The starting design was a nanobody of 120 residues, modelled against a cyclase from Oceanospirillum, possibly just one domain of that protein. It lay across a helical stretch of the target and reached the edge of a neighbouring strand. All structures and outcomes here were computed, and none was measured in an experiment.

Target sequence: MAMFVVNHKVNDFSTWKLVYDAHQATRNKFGIHDHFVIQSENDPNDVTIIGEGTEQHLRAFLASDELLNAMHSAGVIGEPKVIVGEDCL

Starting nanobody sequence: QVQLQESGGGLVQPGGSLRLSCAASGLTSSPYELSWYRQAPGKERELVATTFSFFTYTQYADSVKGRFTISRDNAKNTVSLQMNSLKPEDTAVYYCNLGGYRSGKEYEYWGQGTQVTVSS

A model of the two together, with the target as the first chain:
Amino acid sequence: MAMFVVNHKVNDFSTWKLVYDAHQATRNKFGIHDHFVIQSENDPNDVTIIGEGTEQHLRAFLASDELLNAMHSAGVIGEPKVIVGEDCL
Amino acid sequence: QVQLQESGGGLVQPGGSLRLSCAASGLTSSPYELSWYRQAPGKERELVATTFSFFTYTQYADSVKGRFTISRDNAKNTVSLQMNSLKPEDTAVYYCNLGGYRSGKEYEYWGQGTQVTVSS
């Protein structure tokens, strides 16, 4: 299992969150499990998602129409930044 | 259909540099993962570097970190691999690979490869 961190801006957090929550079944299908959804204190539309999945599942998800379509519907702006790694605690 | 063509291989001295390019044609607007693999004689094909069409995320094999850089140009549908500080053990045929998921189905395409030889 790998840990991932995804950061991106959105047009409107409340709209984004509704779409994000509605797509939980799609994430589960890919074996992707979020743990935290974080709004920046200084910008409520700067969103960070922390979760886990296998590296294979994450690569498949990142190259899927399902994720791209969800991001467009949710109002994600620009290219999300992704970090993948291990929990060192 | 999707076709991949590698270029930029050749013979170089140790410590030298090469820049490989992968030109993709027949792409749709669907997202994809594009990777460089390499295969040395008598060895298994191994992942070298990977990038994604719509995400700022790259991954490198441990043996090439700090020396190789993958980059993409979505407008030209090209992905490049800048290879610096080349070593004899980098000698291999380098392949680009494109994959993704469309309508729940996995797809994958391979280029024909370009030879990189690092020798004095």

Residues are numbered sequentially along each chain, not by an antibody scheme. The nanobody's CDR2 loop supplied a cluster of aromatic side chains. Its Phe52 rested on target Arg59, Leu62 and Ala63, its Phe54 on Leu68, its Phe55 among Leu62, Leu67, Met71, Pro80 and Val82, and its Tyr57 against Leu62, Val82 and Val84. Within that cluster, Thr56 made backbone hydrogen bonds with target Pro80 and Val82, much as adjacent strands do in a sheet.

In CDR1, Pro31 lay along target Ala63, Ser64, Asp65 and Leu68, while Glu33 formed a salt bridge with target Arg59. In CDR3, Tyr101 covered target Phe30, Ala60 and Ser64, and its backbone bonded to those of Ala63 and Asp65. The framework added a salt bridge from Arg72 to target Glu79.

Each trial was built on the best design so far, called the reference, and compared with it. At first this was the starting design.

## Trial 1: Tyr57Asp

Tyr57Asp, in CDR2, scored far below the reference. The tyrosine had lain against target Leu62, Val82 and Val84, and with aspartate the nanobody could no longer be placed reliably. A short, charged side chain probably covered little of this nonpolar patch while being costly to strip of water.

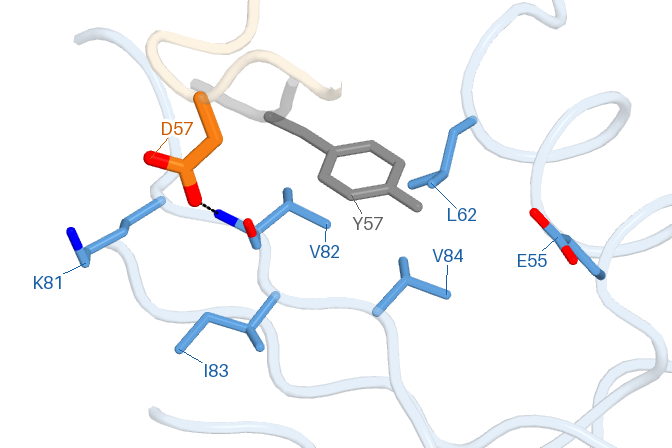
Tyr57Asp near target Leu62, Val82 and Val84, with the old side chain in gray, the new one in orange and the target's residues in blue. Each close-up shows one of several predicted models, with close polar atoms joined by dashes; the description keeps to bonds found in a majority of the models.

## Trial 2: Tyr57Arg

The oppositely charged Tyr57Arg was also predicted to be very harmful. Again the modelled complex was too uncertain to show new contacts. Arginine is long enough to replace tyrosine's reach, so the two trials together suggested that the target's leucine and valines preferred a broad, uncharged ring to a charge of either sign.

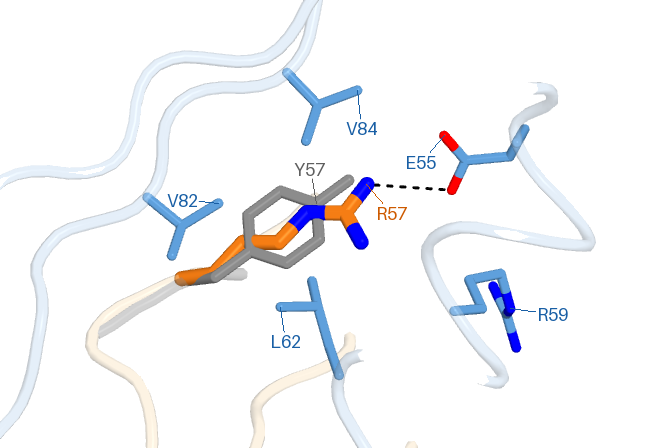
Tyr57Arg with target Glu55, Arg59, Leu62, Val82 and Val84.

## Trial 3: Tyr101Asn and Ser103Asn

Together, Tyr101Asn and Ser103Asn in CDR3 were predicted to be harmless, scoring about level with the reference, which was retained. Asn101 lost the contact with target Ala60 but still met Phe30 and Ser64 and kept the backbone bonds to Ala63 and Asp65. Position 103 remained peripheral, grazing target Glu66, and the nanobody's Arg102 gained a salt bridge to Asp65. The ring at 101 seemed dispensable, although gains and losses within the pair could have cancelled.

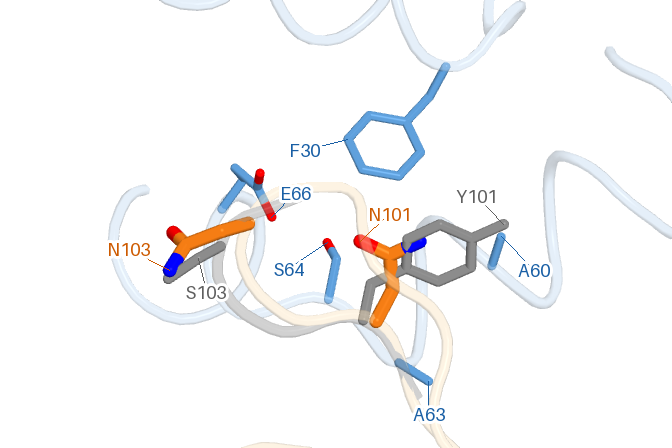
Tyr101Asn and Ser103Asn beside target Phe30, Ala60, Ala63, Ser64 and Glu66.

## Trial 4: Tyr32Phe and Phe52Trp

Combining Tyr32Phe in CDR1 with Phe52Trp in CDR2 was predicted to impair binding. Tyr32 had only brushed target Ala63, whereas Phe52 had fitted against Arg59, Leu62 and Ala63. The variant gave no dependable arrangement to inspect. Tryptophan may have been too bulky against the helix, but the loss of the hydroxyl at 32 could also have contributed.

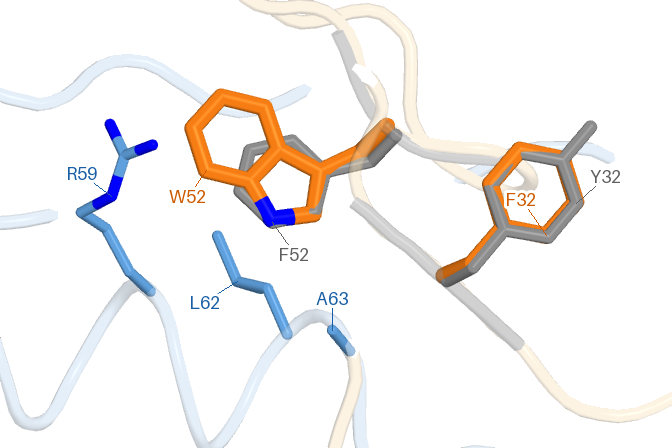
Phe52Trp and Tyr32Phe near target Arg59, Leu62 and Ala63.

## Trial 5: Phe52Asp

On its own, Phe52Asp fell far below the reference. Aspartate might in principle have paired with target Arg59, but the prediction settled on no convincing complex. The likely cost was exchanging a ring that covered target Leu62 and Ala63 for a charge poorly suited to either.

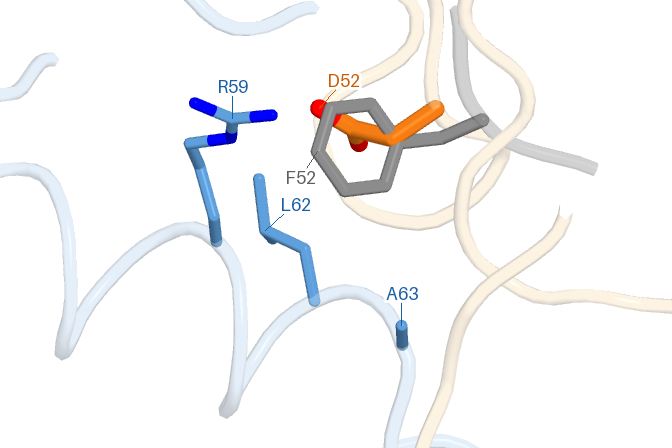
Phe52Asp, laid onto the earlier design's pose, with target Arg59, Leu62 and Ala63.

## Trial 6: Glu33Ser and Phe54Val

The pair Glu33Ser and Phe54Val was predicted to be harmful. Serine gave up the salt bridge to target Arg59 and merely skimmed Ala63. Valine replaced the ring's firm contact on target Leu68 with glancing ones to Leu68, Met71, Glu79 and Pro80.

Nearby, the nanobody's Phe52 lost target Ala63, and its Thr56 lost both Lys81 and the backbone bond to Val82. New hydrogen bonds, from the backbone of nanobody Phe55 to target Glu79 and from nanobody Gln59 to target Arg59, apparently did not compensate. Either shortened side chain could have been responsible.

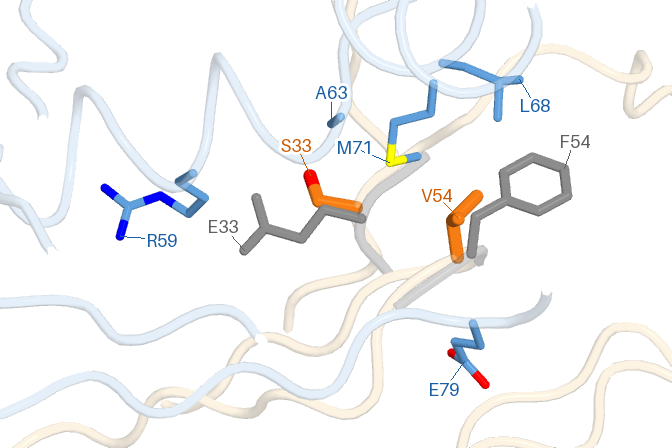
Phe54Val and Glu33Ser with target Arg59, Ala63, Leu68, Met71 and Glu79.

## Trial 7: Gly99Phe and Arg102His

Gly99Phe and Arg102His, both in CDR3, were together predicted to improve binding, and the variant became the reference. Glycine had scarcely reached target Ala63, whereas phenylalanine spread over Arg59, Ala60 and Ala63. His102 lay against target Asp65, as the arginine had.

The nanobody's Glu108 also gained a salt bridge to target Arg59. In exchange, its Phe52 lost Arg59, its Tyr57 lost Leu62, and its Gln59 lost a hydrogen bond to target Glu55. Alanines leave room on a helix for an incoming ring, so the added coverage was a plausible source of the gain, though neither substitution was tested alone.

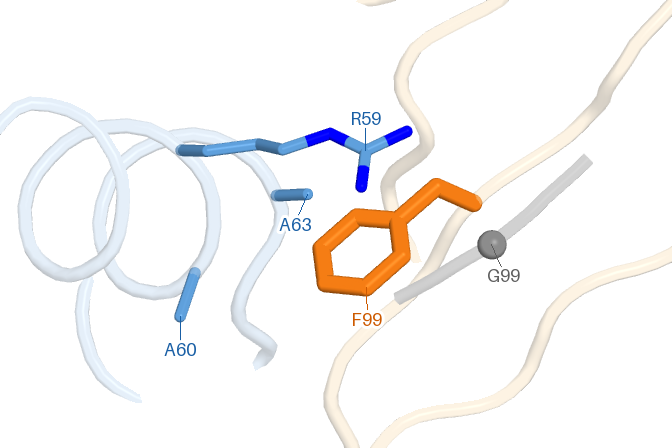
Gly99Phe against target Arg59, Ala60 and Ala63.

## Trial 8: Pro31Phe and Glu33Asp

With Pro31Phe and Glu33Asp in CDR1, the design scored far below the reference. Phe31 kept target Ala63, Ser64 and Leu68 but traded Asp65 for Leu62, and Asp33 preserved the salt bridge to Arg59. The nanobody's Ser30 lost a hydrogen bond to target Asp65, and its Phe52 lost Ala63.

These modest changes did not fully explain so large a drop. Removing proline's constraint on the backbone, or making the bridge with a shorter acid, might have strained the loop.

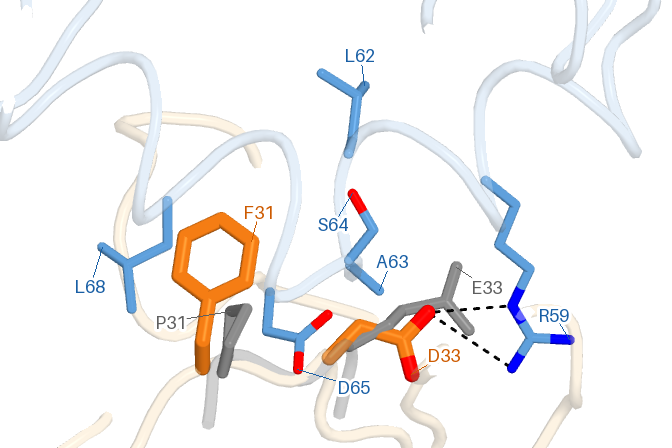
Pro31Phe and Glu33Asp among target Arg59, Leu62, Ala63, Ser64, Asp65 and Leu68.

## Trial 9: Tyr101Val

Tyr101Val was predicted to be helpful and was carried into a new reference. Valine retained the contacts with target Phe30, Ala60 and Ser64 and the backbone bonds to Ala63 and Asp65. The backbone of nanobody Ser103 gained a hydrogen bond to target Asp65, while Ser30 lost its own.

As with asparagine in trial 3, the backbone pairing survived without the ring. A compact nonpolar side chain may have filled the site more comfortably, reaching Ala60 where asparagine had not.

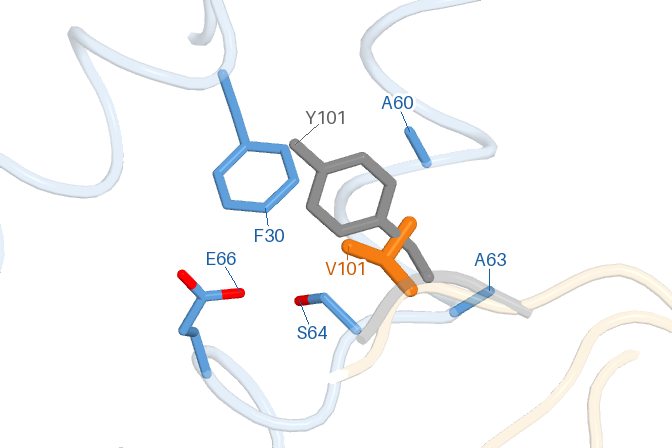
Tyr101Val with target Phe30, Ala60, Ala63, Ser64 and Glu66.

## Trial 10: Phe55Lys

Phe55Lys, in CDR2, was predicted to impair binding severely. Phenylalanine had nestled among target Leu62, Leu67, Met71, Pro80 and Val82. Lysine kept only Leu62 and Val82, adding a hydrogen bond to the backbone of Leu62. That bond was probably poor compensation for underfilling a hydrophobic pocket and bringing a charge into it.

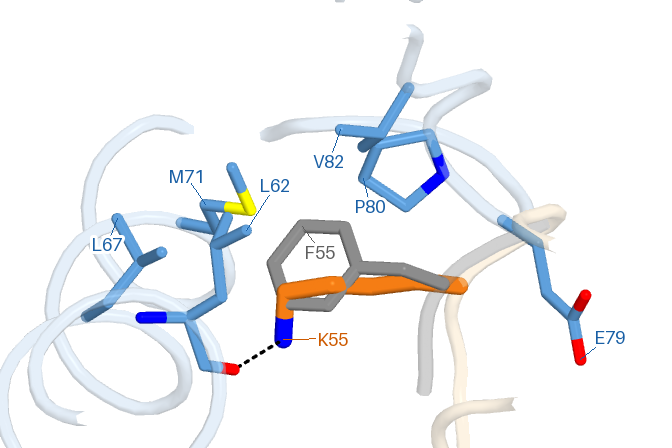
Phe55Lys among target Leu62, Leu67, Met71, Glu79, Pro80 and Val82.

## Trial 11: Ser30Gly

Ser30Gly, in CDR1, scored above the reference and replaced it. By this stage the serine had no persistent contact with the target, and glycine made none either. The only contact change was the loss of a hydrogen bond from nanobody His102 to target Asp65, so the contacts did not explain the gain. Glycine's backbone freedom may have eased the turn beside Pro31.

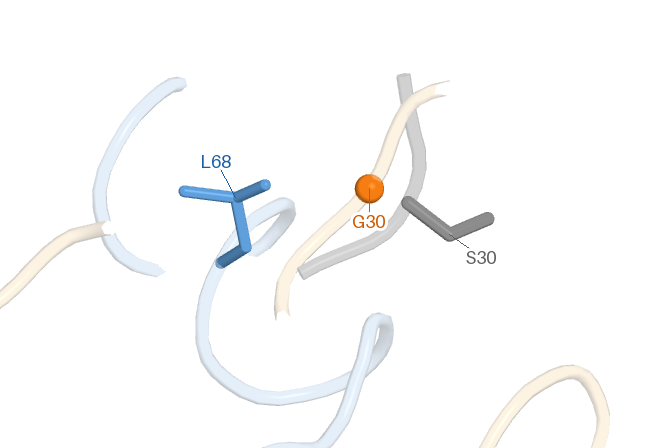
Ser30Gly with target Leu68.

## Trial 12: Thr56Lys

Thr56Lys was predicted to be harmless but no improvement, so threonine stayed. Lysine lost the hydrogen bond to target Glu79, yet lay alongside Glu79 and Lys81 and preserved the backbone bonds with Pro80 and Val82. This position appeared to work mainly through its backbone. Lysine, so costly one residue earlier, was probably tolerated here because its surroundings were polar.

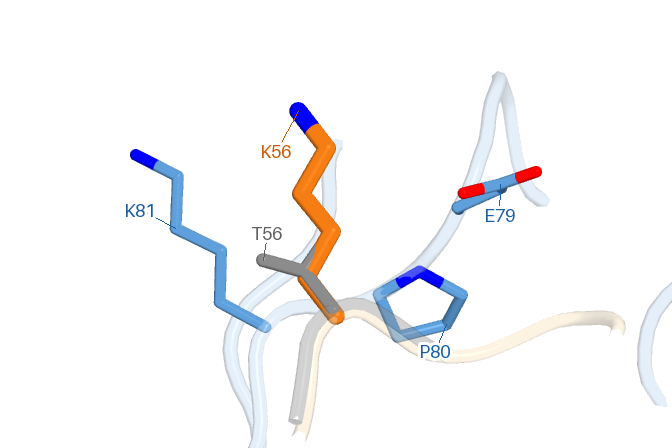
Thr56Lys beside target Glu79, Pro80 and Lys81.

## Trial 13: Phe54Pro

A large drop below the reference followed Phe54Pro. Proline still touched target Leu68, as phenylalanine had. The nanobody even gained contacts, from Thr56 to target Glu79 and from Phe99 and Glu108 to Arg59, which both had met in trial 7 and since left.

The contacts therefore did not account for the result. Proline offers less surface, restricts the backbone and lacks an amide hydrogen, any of which might have disfavored the turn presenting Phe55 and Thr56.

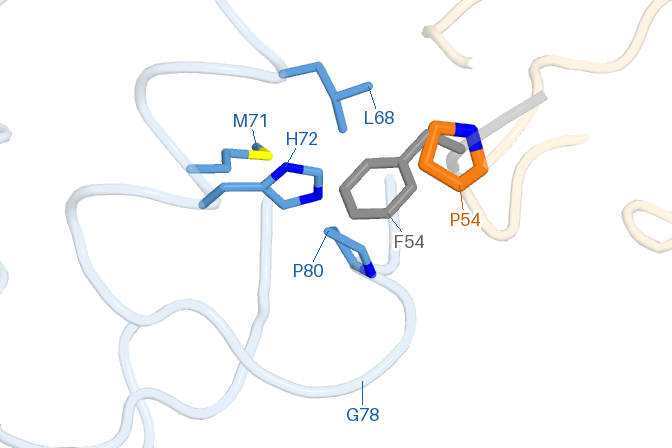
Phe54Pro near target Leu68, Met71, His72, Gly78 and Pro80.

## Trial 14: Tyr32Arg

Tyr32Arg was predicted to be harmful. The tyrosine's light touch on target Ala63 gave way to no lasting contact. The nanobody's Phe52 lost target Arg59 while its Phe99 and Glu108 engaged that residue, and the backbone of its Gly104 bonded to target Glu66. These exchanges offered no clear cause. Tyr32 may have supported the nanobody's own loops more than it gripped the target.

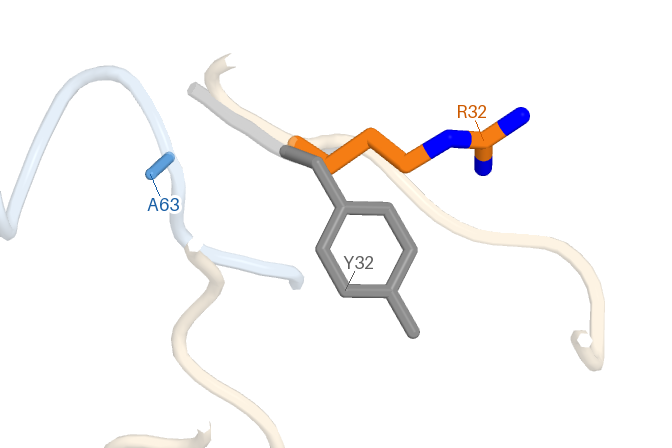
Tyr32Arg near target Ala63.

## Trial 15: Glu33Tyr and Val101Ile

Glu33Tyr with Val101Ile scored far below the reference, and the variant could not be positioned with confidence. Tyrosine could not reproduce glutamate's salt bridge to target Arg59, while isoleucine added bulk where valine had met Phe30, Ala60 and Ser64. Since position 101 had previously held the much larger tyrosine, the change at 33 was the likelier cause, though the pairing left this unproven.

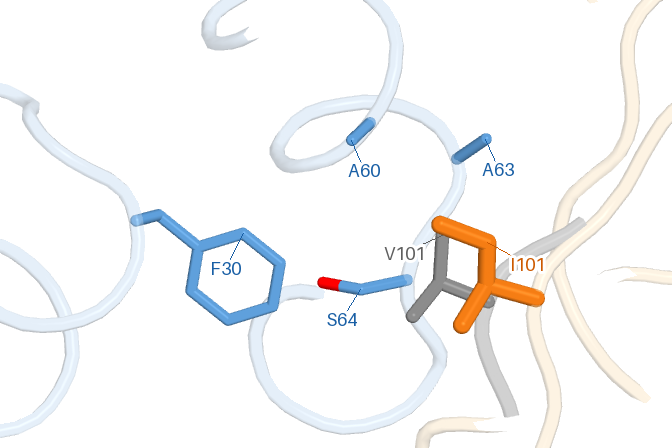
Val101Ile with target Phe30, Ala60, Ala63 and Ser64.

## Trial 16: Phe52Trp and Thr56Asn

Phe52Trp and Thr56Asn were jointly predicted to impair binding greatly. Trp52 held only target Leu62, losing Arg59 and Ala63. Asn56 kept the backbone bond with target Pro80 but lost the one with Val82, along with the contacts to Glu79 and Lys81. The nanobody's Phe99 and Glu108 again took up target Arg59.

Tryptophan at 52 had also accompanied a loss in trial 4, consistent with an oversized ring displacing CDR2, but it was never tested separately.

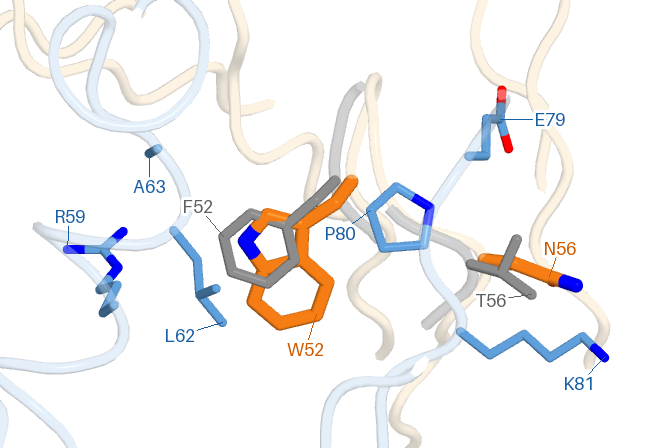
Thr56Asn and Phe52Trp with target Arg59, Leu62, Ala63, Glu79, Pro80 and Lys81.

## The resulting design

The best design overall came from trial 11 and carried Ser30Gly, Gly99Phe, Tyr101Val and Arg102His. It scored far above the starting design, and its interface was predicted with confidence.

Final nanobody sequence: QVQLQESGGGLVQPGGSLRLSCAASGLTSGPYELSWYRQAPGKERELVATTFSFFTYTQYADSVKGRFTISRDNAKNTVSLQMNSLKPEDTAVYYCNLFGVHSGKEYEYWGQGTQVTVSS

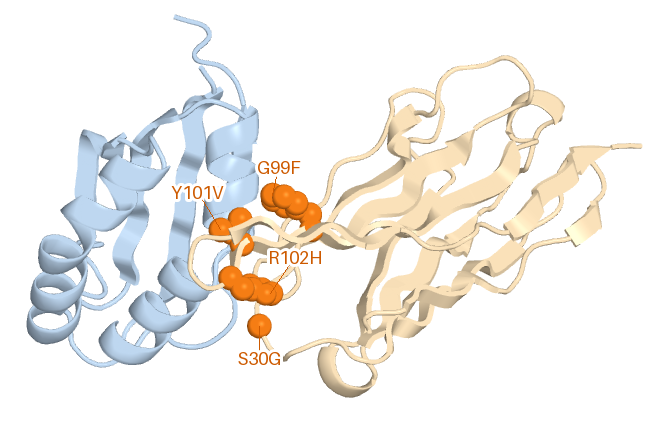
The whole final complex, with the target in pale blue, the nanobody in pale orange and the side chains that differ from the start as orange spheres.

## What this target wants from a binder

The predictions favored an aromatic CDR2 covering the nonpolar surface between the target's helices and strand. That meant Phe52 on target Leu62 and Ala63, Phe54 on Leu68, Phe55 in the pocket lined by Leu62, Leu67, Met71, Pro80 and Val82, and Tyr57 over Val82 and Val84. Position 56 tolerated threonine or lysine, both of which kept the backbone paired with target Pro80 and Val82.

In CDR3, the predictions favored a compact valine at 101, beside target Phe30, with its backbone bonded to Ala63 and Asp65. They also favored, as a pair, Phe99 over target Ala60 and Ala63 and His102 against Asp65. In CDR1 they supported Gly30, Pro31 and Tyr32, with Glu33 bridging to target Arg59, although positions 31 and 33 were only ever changed alongside another substitution. The framework salt bridge from Arg72 to target Glu79 persisted but went untested.

The clearest things to avoid were charged side chains at the nanobody's positions 52, 55 and 57, proline at 54 and arginine at 32. On the weaker evidence of paired substitutions, the predictions also disfavored tryptophan at 52 and any replacement tried for Pro31 or Glu33.